Target, a HicA family toxin from a Methylobacterium type II toxin-antitoxin system: MAAVTPAAAIDRARALLVAEGFVEVGQGTRGESFYFSLPGAEGQLRVANHPRTPRQRLKHPEVVASLVVAEPLSEAALRGRLSATLRDFRARRGQPTMAIKPPRQL

Starting binder, a nanobody numbered sequentially along its chain: QVQLQESGGGLVQAGGSLRLSCAASGRISSNYLMGWFRQAPGKEREFVAAIALSNGSTNYADSVKGRFTISRDNAKNTVYLQMNSLKPEDTAVYYCAATDLRLGRRGLGYWGQGTQVTVSS

The two are predicted to dock like this:
Amino acid sequence: MAAVTPAAAIDRARALLVAEGFVEVGQGTRGESFYFSLPGAEGQLRVANHPRTPRQRLKHPEVVASLVVAEPLSEAALRGRLSATLRDFRARRGQPTMAIKPPRQL
Amino acid sequence: QVQLQESGGGLVQAGGSLRLSCAASGRISSNYLMGWFRQAPGKEREFVAAIALSNGSTNYADSVKGRFTISRDNAKNTVYLQMNSLKPEDTAVYYCAATDLRLGRRGLGYWGQGTQVTVSS
Repeated sequence: MAAVTPAAAIDRARALLVAEGFVEVGQGTRGESFYFSLPGAEGQLRVANHPRTPRQRLKHPEVVASLVVAEPLSEAALRGRLSATLRDFRARRGQPTMAIKPPRQL
Repeated sequence: QVQLQESGGGLVQAGGSLRLSCAASGRISSNYLMGWFRQAPGKEREFVAAIALSNGSTNYADSVKGRFTISRDNAKNTVYLQMNSLKPEDTAVYYCAATDLRLGRRGLGYWGQGTQVTVSS
């Protein structure tokens, strides 16, 4: 399976995130990083062609998961990495454990 | 704090329609992203529809495109899900969800308690 450029893989990931209900809410100043929110979730998911520095992580604690595509990827590899990133996002926001559990009520 | 209350669920025959409402109490601003998710027994929660309150932009899961419409009434602090051409596969608990999108802050996520939709054949 042919690999695509990081930019093309990132564009594909952005479309797949929209299909999962994410909405793009920001971009980096160089147009190389993209930020997504999900209704009902705390935090954001980042897709970019480079990792964040420690300083960037401290400045933007709202980013709780990041998909980095710094080299060409096949569609299968991209989907695998995106799936792992989505699992991280869901675990860190607590969606399966906090949002689904019914509260104790009268 | 924002509290979300769903209503409008019920039992309907296949091919029928329902309109779900999600009323928000508290301060909802144009910076909110709101949406609907559903969860059938034994399945993972899945996305249904979302609306950005800043510009009215909408997004839908492929399984509901052309049948469901998300809309808002800002005067009532309410988001709606119009569900047409209902199928048994649409049977689920439907949850309203909201996130404050303010830049530079940890977005706060809110969920309603859910409303049951049952579509019989």

The site centers on the target's L38 to G43 loop, flanked by strand residues V23, V25, S37 and Q44, with V18 to F22 and H60 to E62 nearby. Binder L33 packs on target V23, S37, L38 and P39, while binder A98, T99 and W111 hydrogen bond to the loop's backbone. All structures and binding effects here are computed, not measured.

The first variant combines R105I and Y110R in CDR3, where R105 grazes target E62 and Y110 grazes target G40. The predicted binding outlook is neutral, so the starting design remains the running best. I105 packs on target P61, E62 and V64, but binder A98 loses its backbone hydrogen bond to target G40. The gain and loss may cancel.

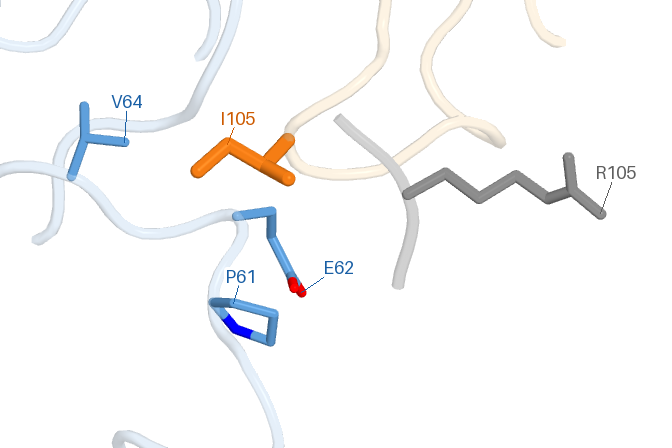
R105I beside target P61, E62 and V64, with the old side chain gray, the new one orange and target residues blue. Here and below, any dashes link polar atoms that lie close in one sampled model; the description keeps to bonds found in a majority of the models.

Next come L101K and Y110D, both in CDR3. L101 packs on target V25, and Y110 only brushes target G40. Predicted binding drops sharply, and the variant has no reliable docked position. Lysine puts a charge against a hydrophobic valine, which is a plausible cost, though the aspartate could also contribute.

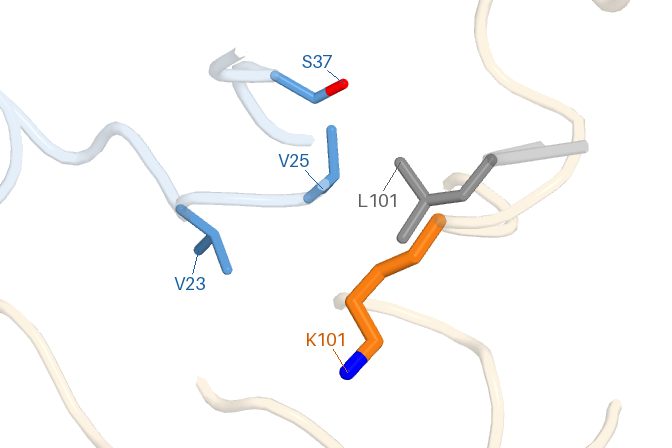
L101K near target V23, V25 and S37.

T99V and G109R also alter CDR3. T99 hydrogen bonds to the backbone of target L38, G40 and A41, while G109 lies lightly against target G40 to E42. Binding after these changes is predicted to be much weaker, with no convincing complex. Valine has threonine's shape without its hydroxyl, so it cannot make those side-chain bonds. Arginine may also crowd the loop.

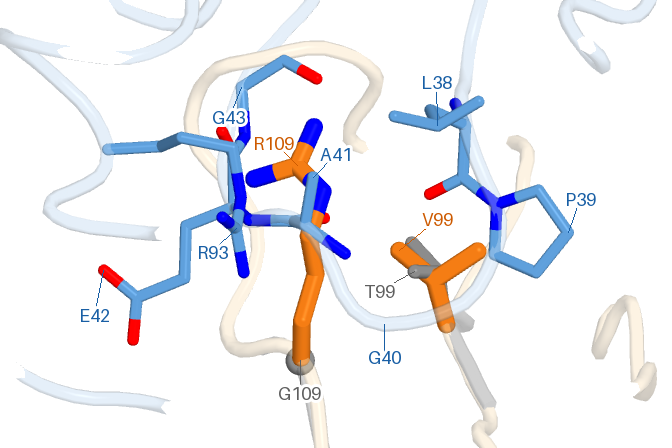
T99V and G109R around target L38 to G43.

G107R replaces a CDR3 glycine that just reaches target E42 and G43. The predicted outlook is strongly negative, and the binder finds no settled placement. A nearby glutamate might seem a natural partner for arginine, but such a long side chain may not fit this spot.

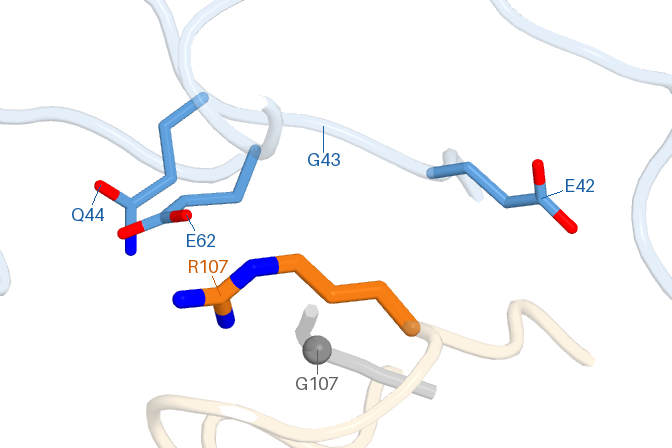
G107R near target E42, G43, Q44 and E62.

G104Y and R106Q change CDR3 residues that each make faint contact with target E62. Given this pair, computed binding falls steeply and the docking becomes uncertain. A ring in place of glycine could restrict the loop, and glutamine removes a positive charge near the glutamate. Either might be responsible.

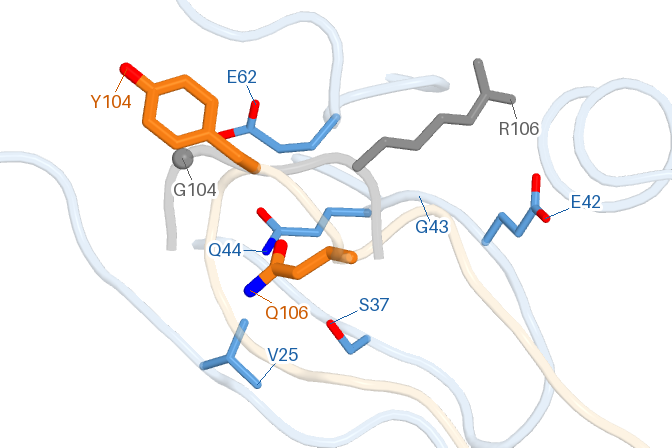
G104Y and R106Q with target E42, G43, Q44 and E62.

L108N swaps a CDR3 leucine that only skims target E42. Binding is predicted to be far weaker, without a dependable pose. That slight original contact does not explain so large a loss.

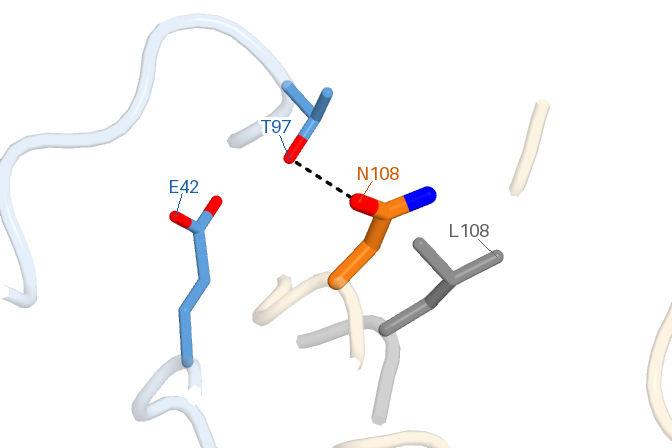
L108N near target E42 and T97.

In CDR2, N59I replaces an asparagine that hydrogen bonds to the backbone of target V18. The computed outlook is very unfavorable, and no credible complex forms. Isoleucine has no polar group to offer the target backbone, so the binder probably loses an anchor at this edge of the site.

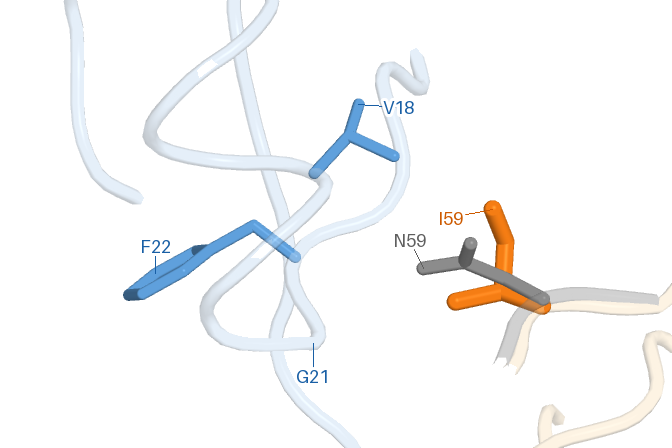
N59I beside target V18, G21 and F22.

L103R and L108H go into CDR3 together. L103 has no consistent target contact, and L108 grazes target E42. Predicted binding rises, and this variant becomes the running best, carrying both changes forward.

R103 just reaches target E62, and H108 still only grazes E42. The clearer gains are elsewhere: binder A50 packs on target P39, binder N59 bonds to the backbone of target F22, and the backbone of binder G104 bonds to target E62. More polar side chains may suit these acidic surroundings and help the loop settle, but neither change can be credited alone.

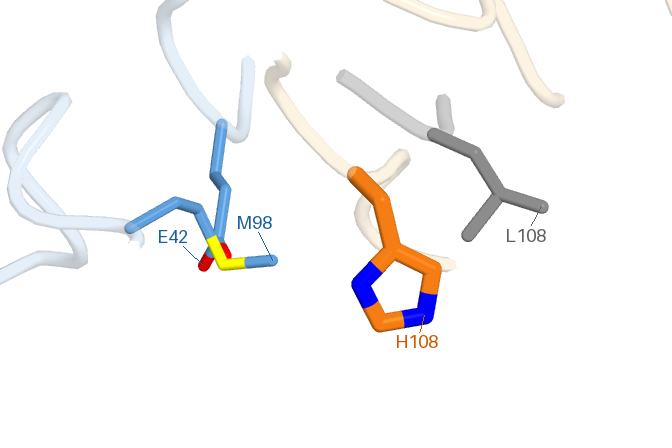
L108H near target E42 and M98.

The next variant pairs A52Y in CDR2 with L101V in CDR3. A52 makes no lasting contact, while L101 packs on target V25. Binding is predicted to be much stronger, and both changes enter the running best.

Y52 packs on target V23 and V25, and V101 keeps the V25 contact. The backbone of binder R102 now bonds to target Q44, binder R103 packs on target H60, and binder R106 trades packing on target V64 for E62. The ring probably covers hydrophobic surface that alanine cannot reach, while the shorter valine may let CDR3 sit closer. Their separate contributions are unknown.

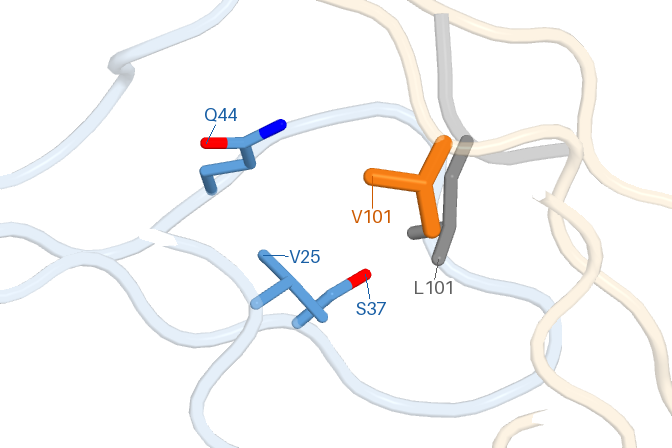
L101V beside target V25, S37 and Q44.

A97N changes a residue at the base of CDR3 that packs on target P39. The predicted outlook is negative. N97 only brushes target G40, and the binder shifts: its L33 and F37 lose target L38, F37 picks up G40, and F47 moves from target G21 to P39. Binder N59 gains packing on target G21. A larger, polar side chain seems to disturb the close fit around the proline.

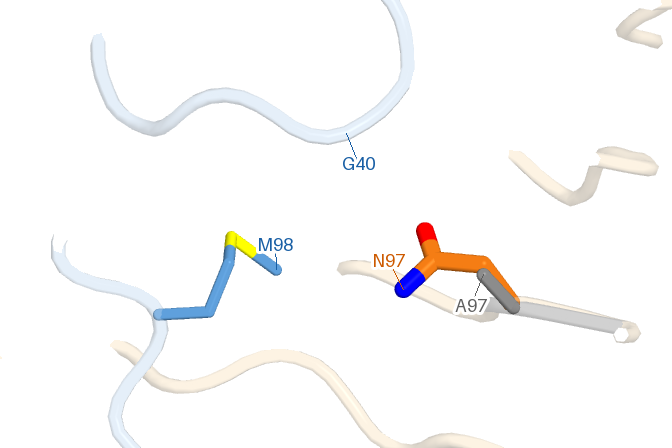
A97N near target G40 and M98.

G35K in CDR1 comes with R105W in CDR3. G35 sits lightly against target P39, and the backbone of R105 now hydrogen bonds to target E62. Modelled binding drops a long way, leaving no trustworthy pose. Lysine may crowd the proline with a bulky, charged group. Tryptophan could in principle keep a backbone bond, but its size might displace the loop.

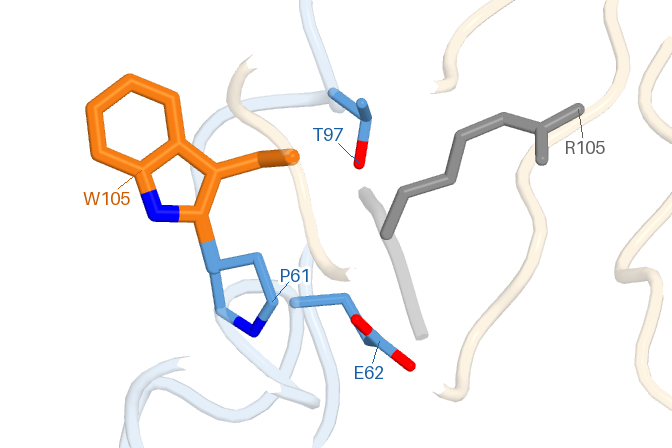
R105W near target P61, E62 and T97.

L33Y and R106P replace the CDR1 leucine that packs on target V23, S37, L38 and P39, and the CDR3 arginine that packs on target E62. Binding is expected to be far weaker, with no well-defined docking. Tyrosine may be too large for the leucine's niche, while proline removes a charge and constrains the CDR3 backbone.

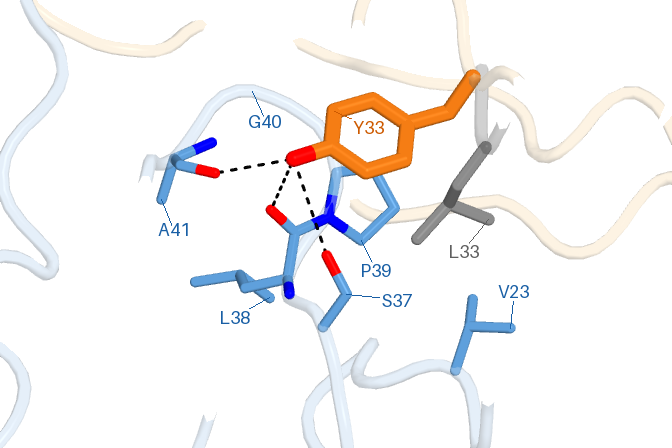
L33Y among target V23, S37, L38 and P39.

L33R and G35T both fall in CDR1, where L33 covers that same target patch and G35 grazes target P39. The predicted outlook is heavily negative, and the binder lacks a reliable placement. Arginine brings charge into a largely hydrophobic contact, and threonine adds bulk beside the proline. Both are plausible causes.

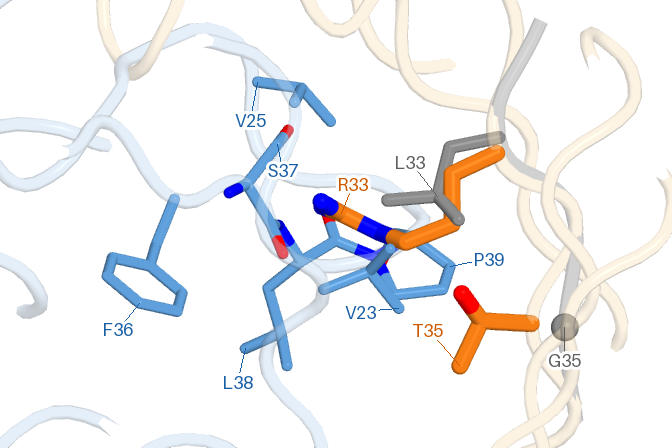
L33R and G35T against target V23, V25 and F36 to P39.

N59L is paired with R105L. In the running best, N59 bonds to the backbone of target F22, and the backbone of R105 bonds to target E62. Predicted binding falls sharply, without a convincing complex. Losing the amide at 59 is the likelier cause, since N59I alone has a similar effect and the earlier variant with isoleucine at 105 holds level.

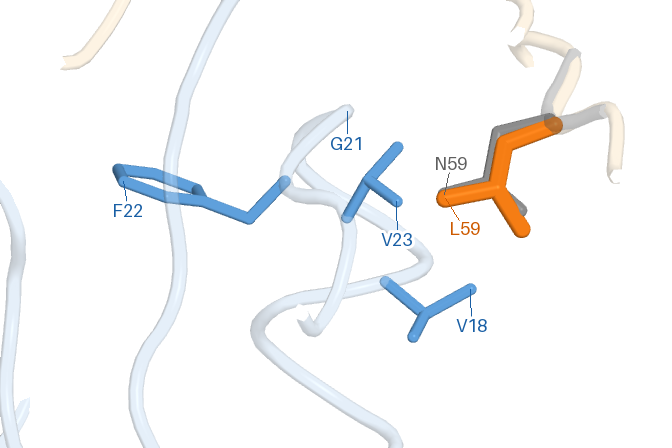
N59L beside target V18, G21, F22 and V23.

R106N alone shortens the CDR3 side chain that packs on target E62. Binding after this change is predicted to be weaker. N106 makes only glancing contact with target P61 and E62, and binder Y52 loses its packing on target V23. Arginine's reach, and perhaps its charge, appear useful along this part of the target.

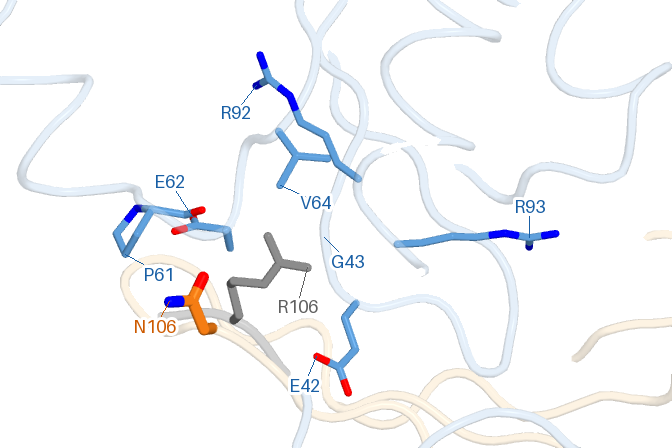
R106N near target E42, P61, E62 and V64.

Y52L and A98L come next. Y52 packs on target V23 and V25, and A98 makes a backbone-to-backbone hydrogen bond with target G40. The computed outlook is about neutral, so neither change is kept.

L52 holds V25 but not V23, and L98 merely brushes target P39 and G40. Binder N59 and T99 gain packing on target G21 and A41, respectively. Meanwhile binder F37 loses target L38, and binder R102 and W111 lose their bonds to target Q44 and G40. The level result suggests that these shifts offset each other and that position 52 need not be aromatic.

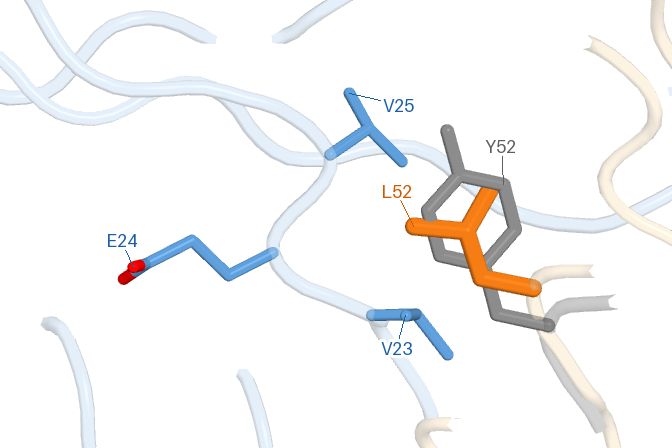
Y52L beside target V23, E24 and V25.

N59Q and T99S are both conservative changes. N59 bonds to the backbone of target F22, and T99 to that of target L38, G40 and A41. Even with the polar groups retained, predicted binding drops steeply and no dependable pose emerges. Glutamine carries its amide farther out, and serine lacks the methyl that may hold the hydroxyl in place. Geometry probably matters at one or both positions.

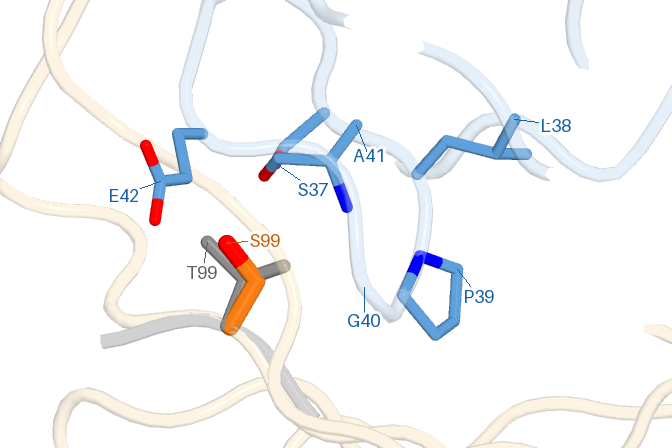
T99S within reach of target S37 to E42.

G107N replaces the CDR3 glycine that now grazes only target E42. Binding is predicted to be stronger, and the change joins the running best.

N107 hydrogen bonds to target Q44. Binder N59 gains packing on target G21 and a bond to its backbone, binder R106 moves from target E62 to P61, and binder Y52 gives up target V23. Set against G107R, this suggests that the position has room for a short polar side chain that can pair with the glutamine, but not for a long charged one.

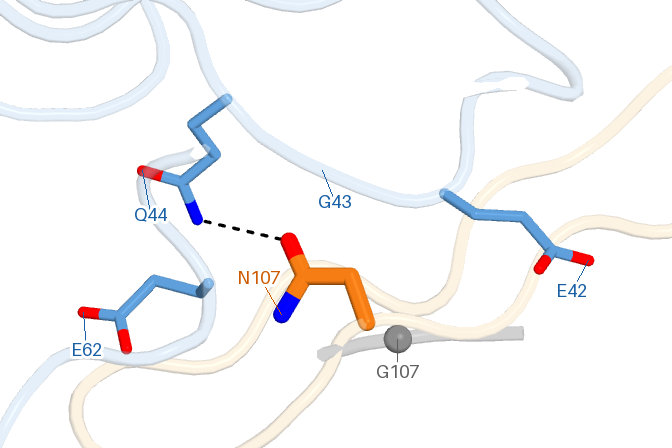
G107N near target E42, G43, Q44 and E62.

N59Y replaces the CDR2 asparagine, which now bonds to the backbone of target V18, G21 and F22 and packs on G21. The predicted outlook is strongly negative, with no reliable docked position. Tyrosine's hydroxyl sits at the far end of a rigid ring and probably cannot stand in for the compact amide.

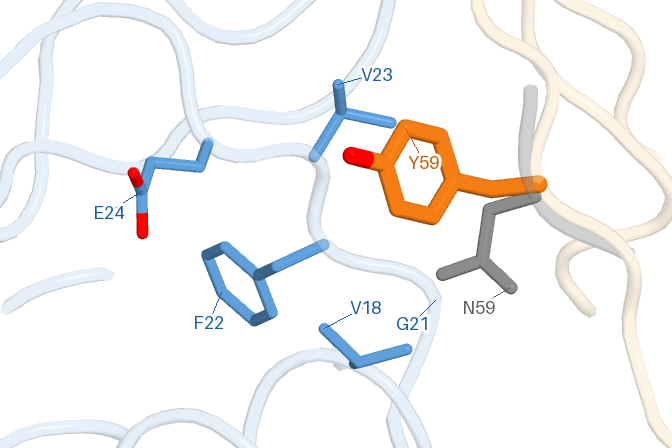
N59Y beside target V18 and G21 to E24.

The best design overall is the G107N variant, which carries A52Y, L101V, L103R, G107N and L108H. Its interface is confidently modelled, and its predicted binding is far better than that of the starting design.

Final sequence: QVQLQESGGGLVQAGGSLRLSCAASGRISSNYLMGWFRQAPGKEREFVAAIYLSNGSTNYADSVKGRFTISRDNAKNTVYLQMNSLKPEDTAVYYCAATDVRRGRRNHGYWGQGTQVTVSS

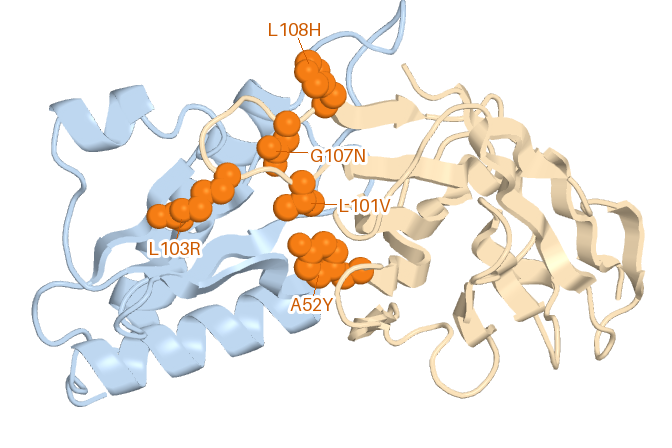
The whole final complex, with the target pale blue, the binder pale orange and side chains that differ from the start as orange spheres.

For this target, the predictions favor a close fit around its L38 to G43 loop. On the binder, that means leucine at 33, small residues at 35 and 97 beside target P39, and threonine at 99 to bond to the loop backbone, supported by A98 and framework W111. The evidence for 33, 35 and 99 comes only from paired changes. Asparagine at 59 is the clearest preference, since every variant replacing it is predicted to bind far worse.

Target V25 is best met by hydrophobic side chains, here binder Y52 and V101. Toward target Q44 and H60 to E62, the predictions favor a CDR3 that offers backbone hydrogen bonds, with arginine at 106, a short amide at 107, and R103 together with H108. They argue against charge on the hydrophobic contacts, added bulk near target P39, large side chains at binder glycines 104 and 109, arginine at 107, asparagine at 108, and changes that remove or reposition the polar groups at 59 and 99.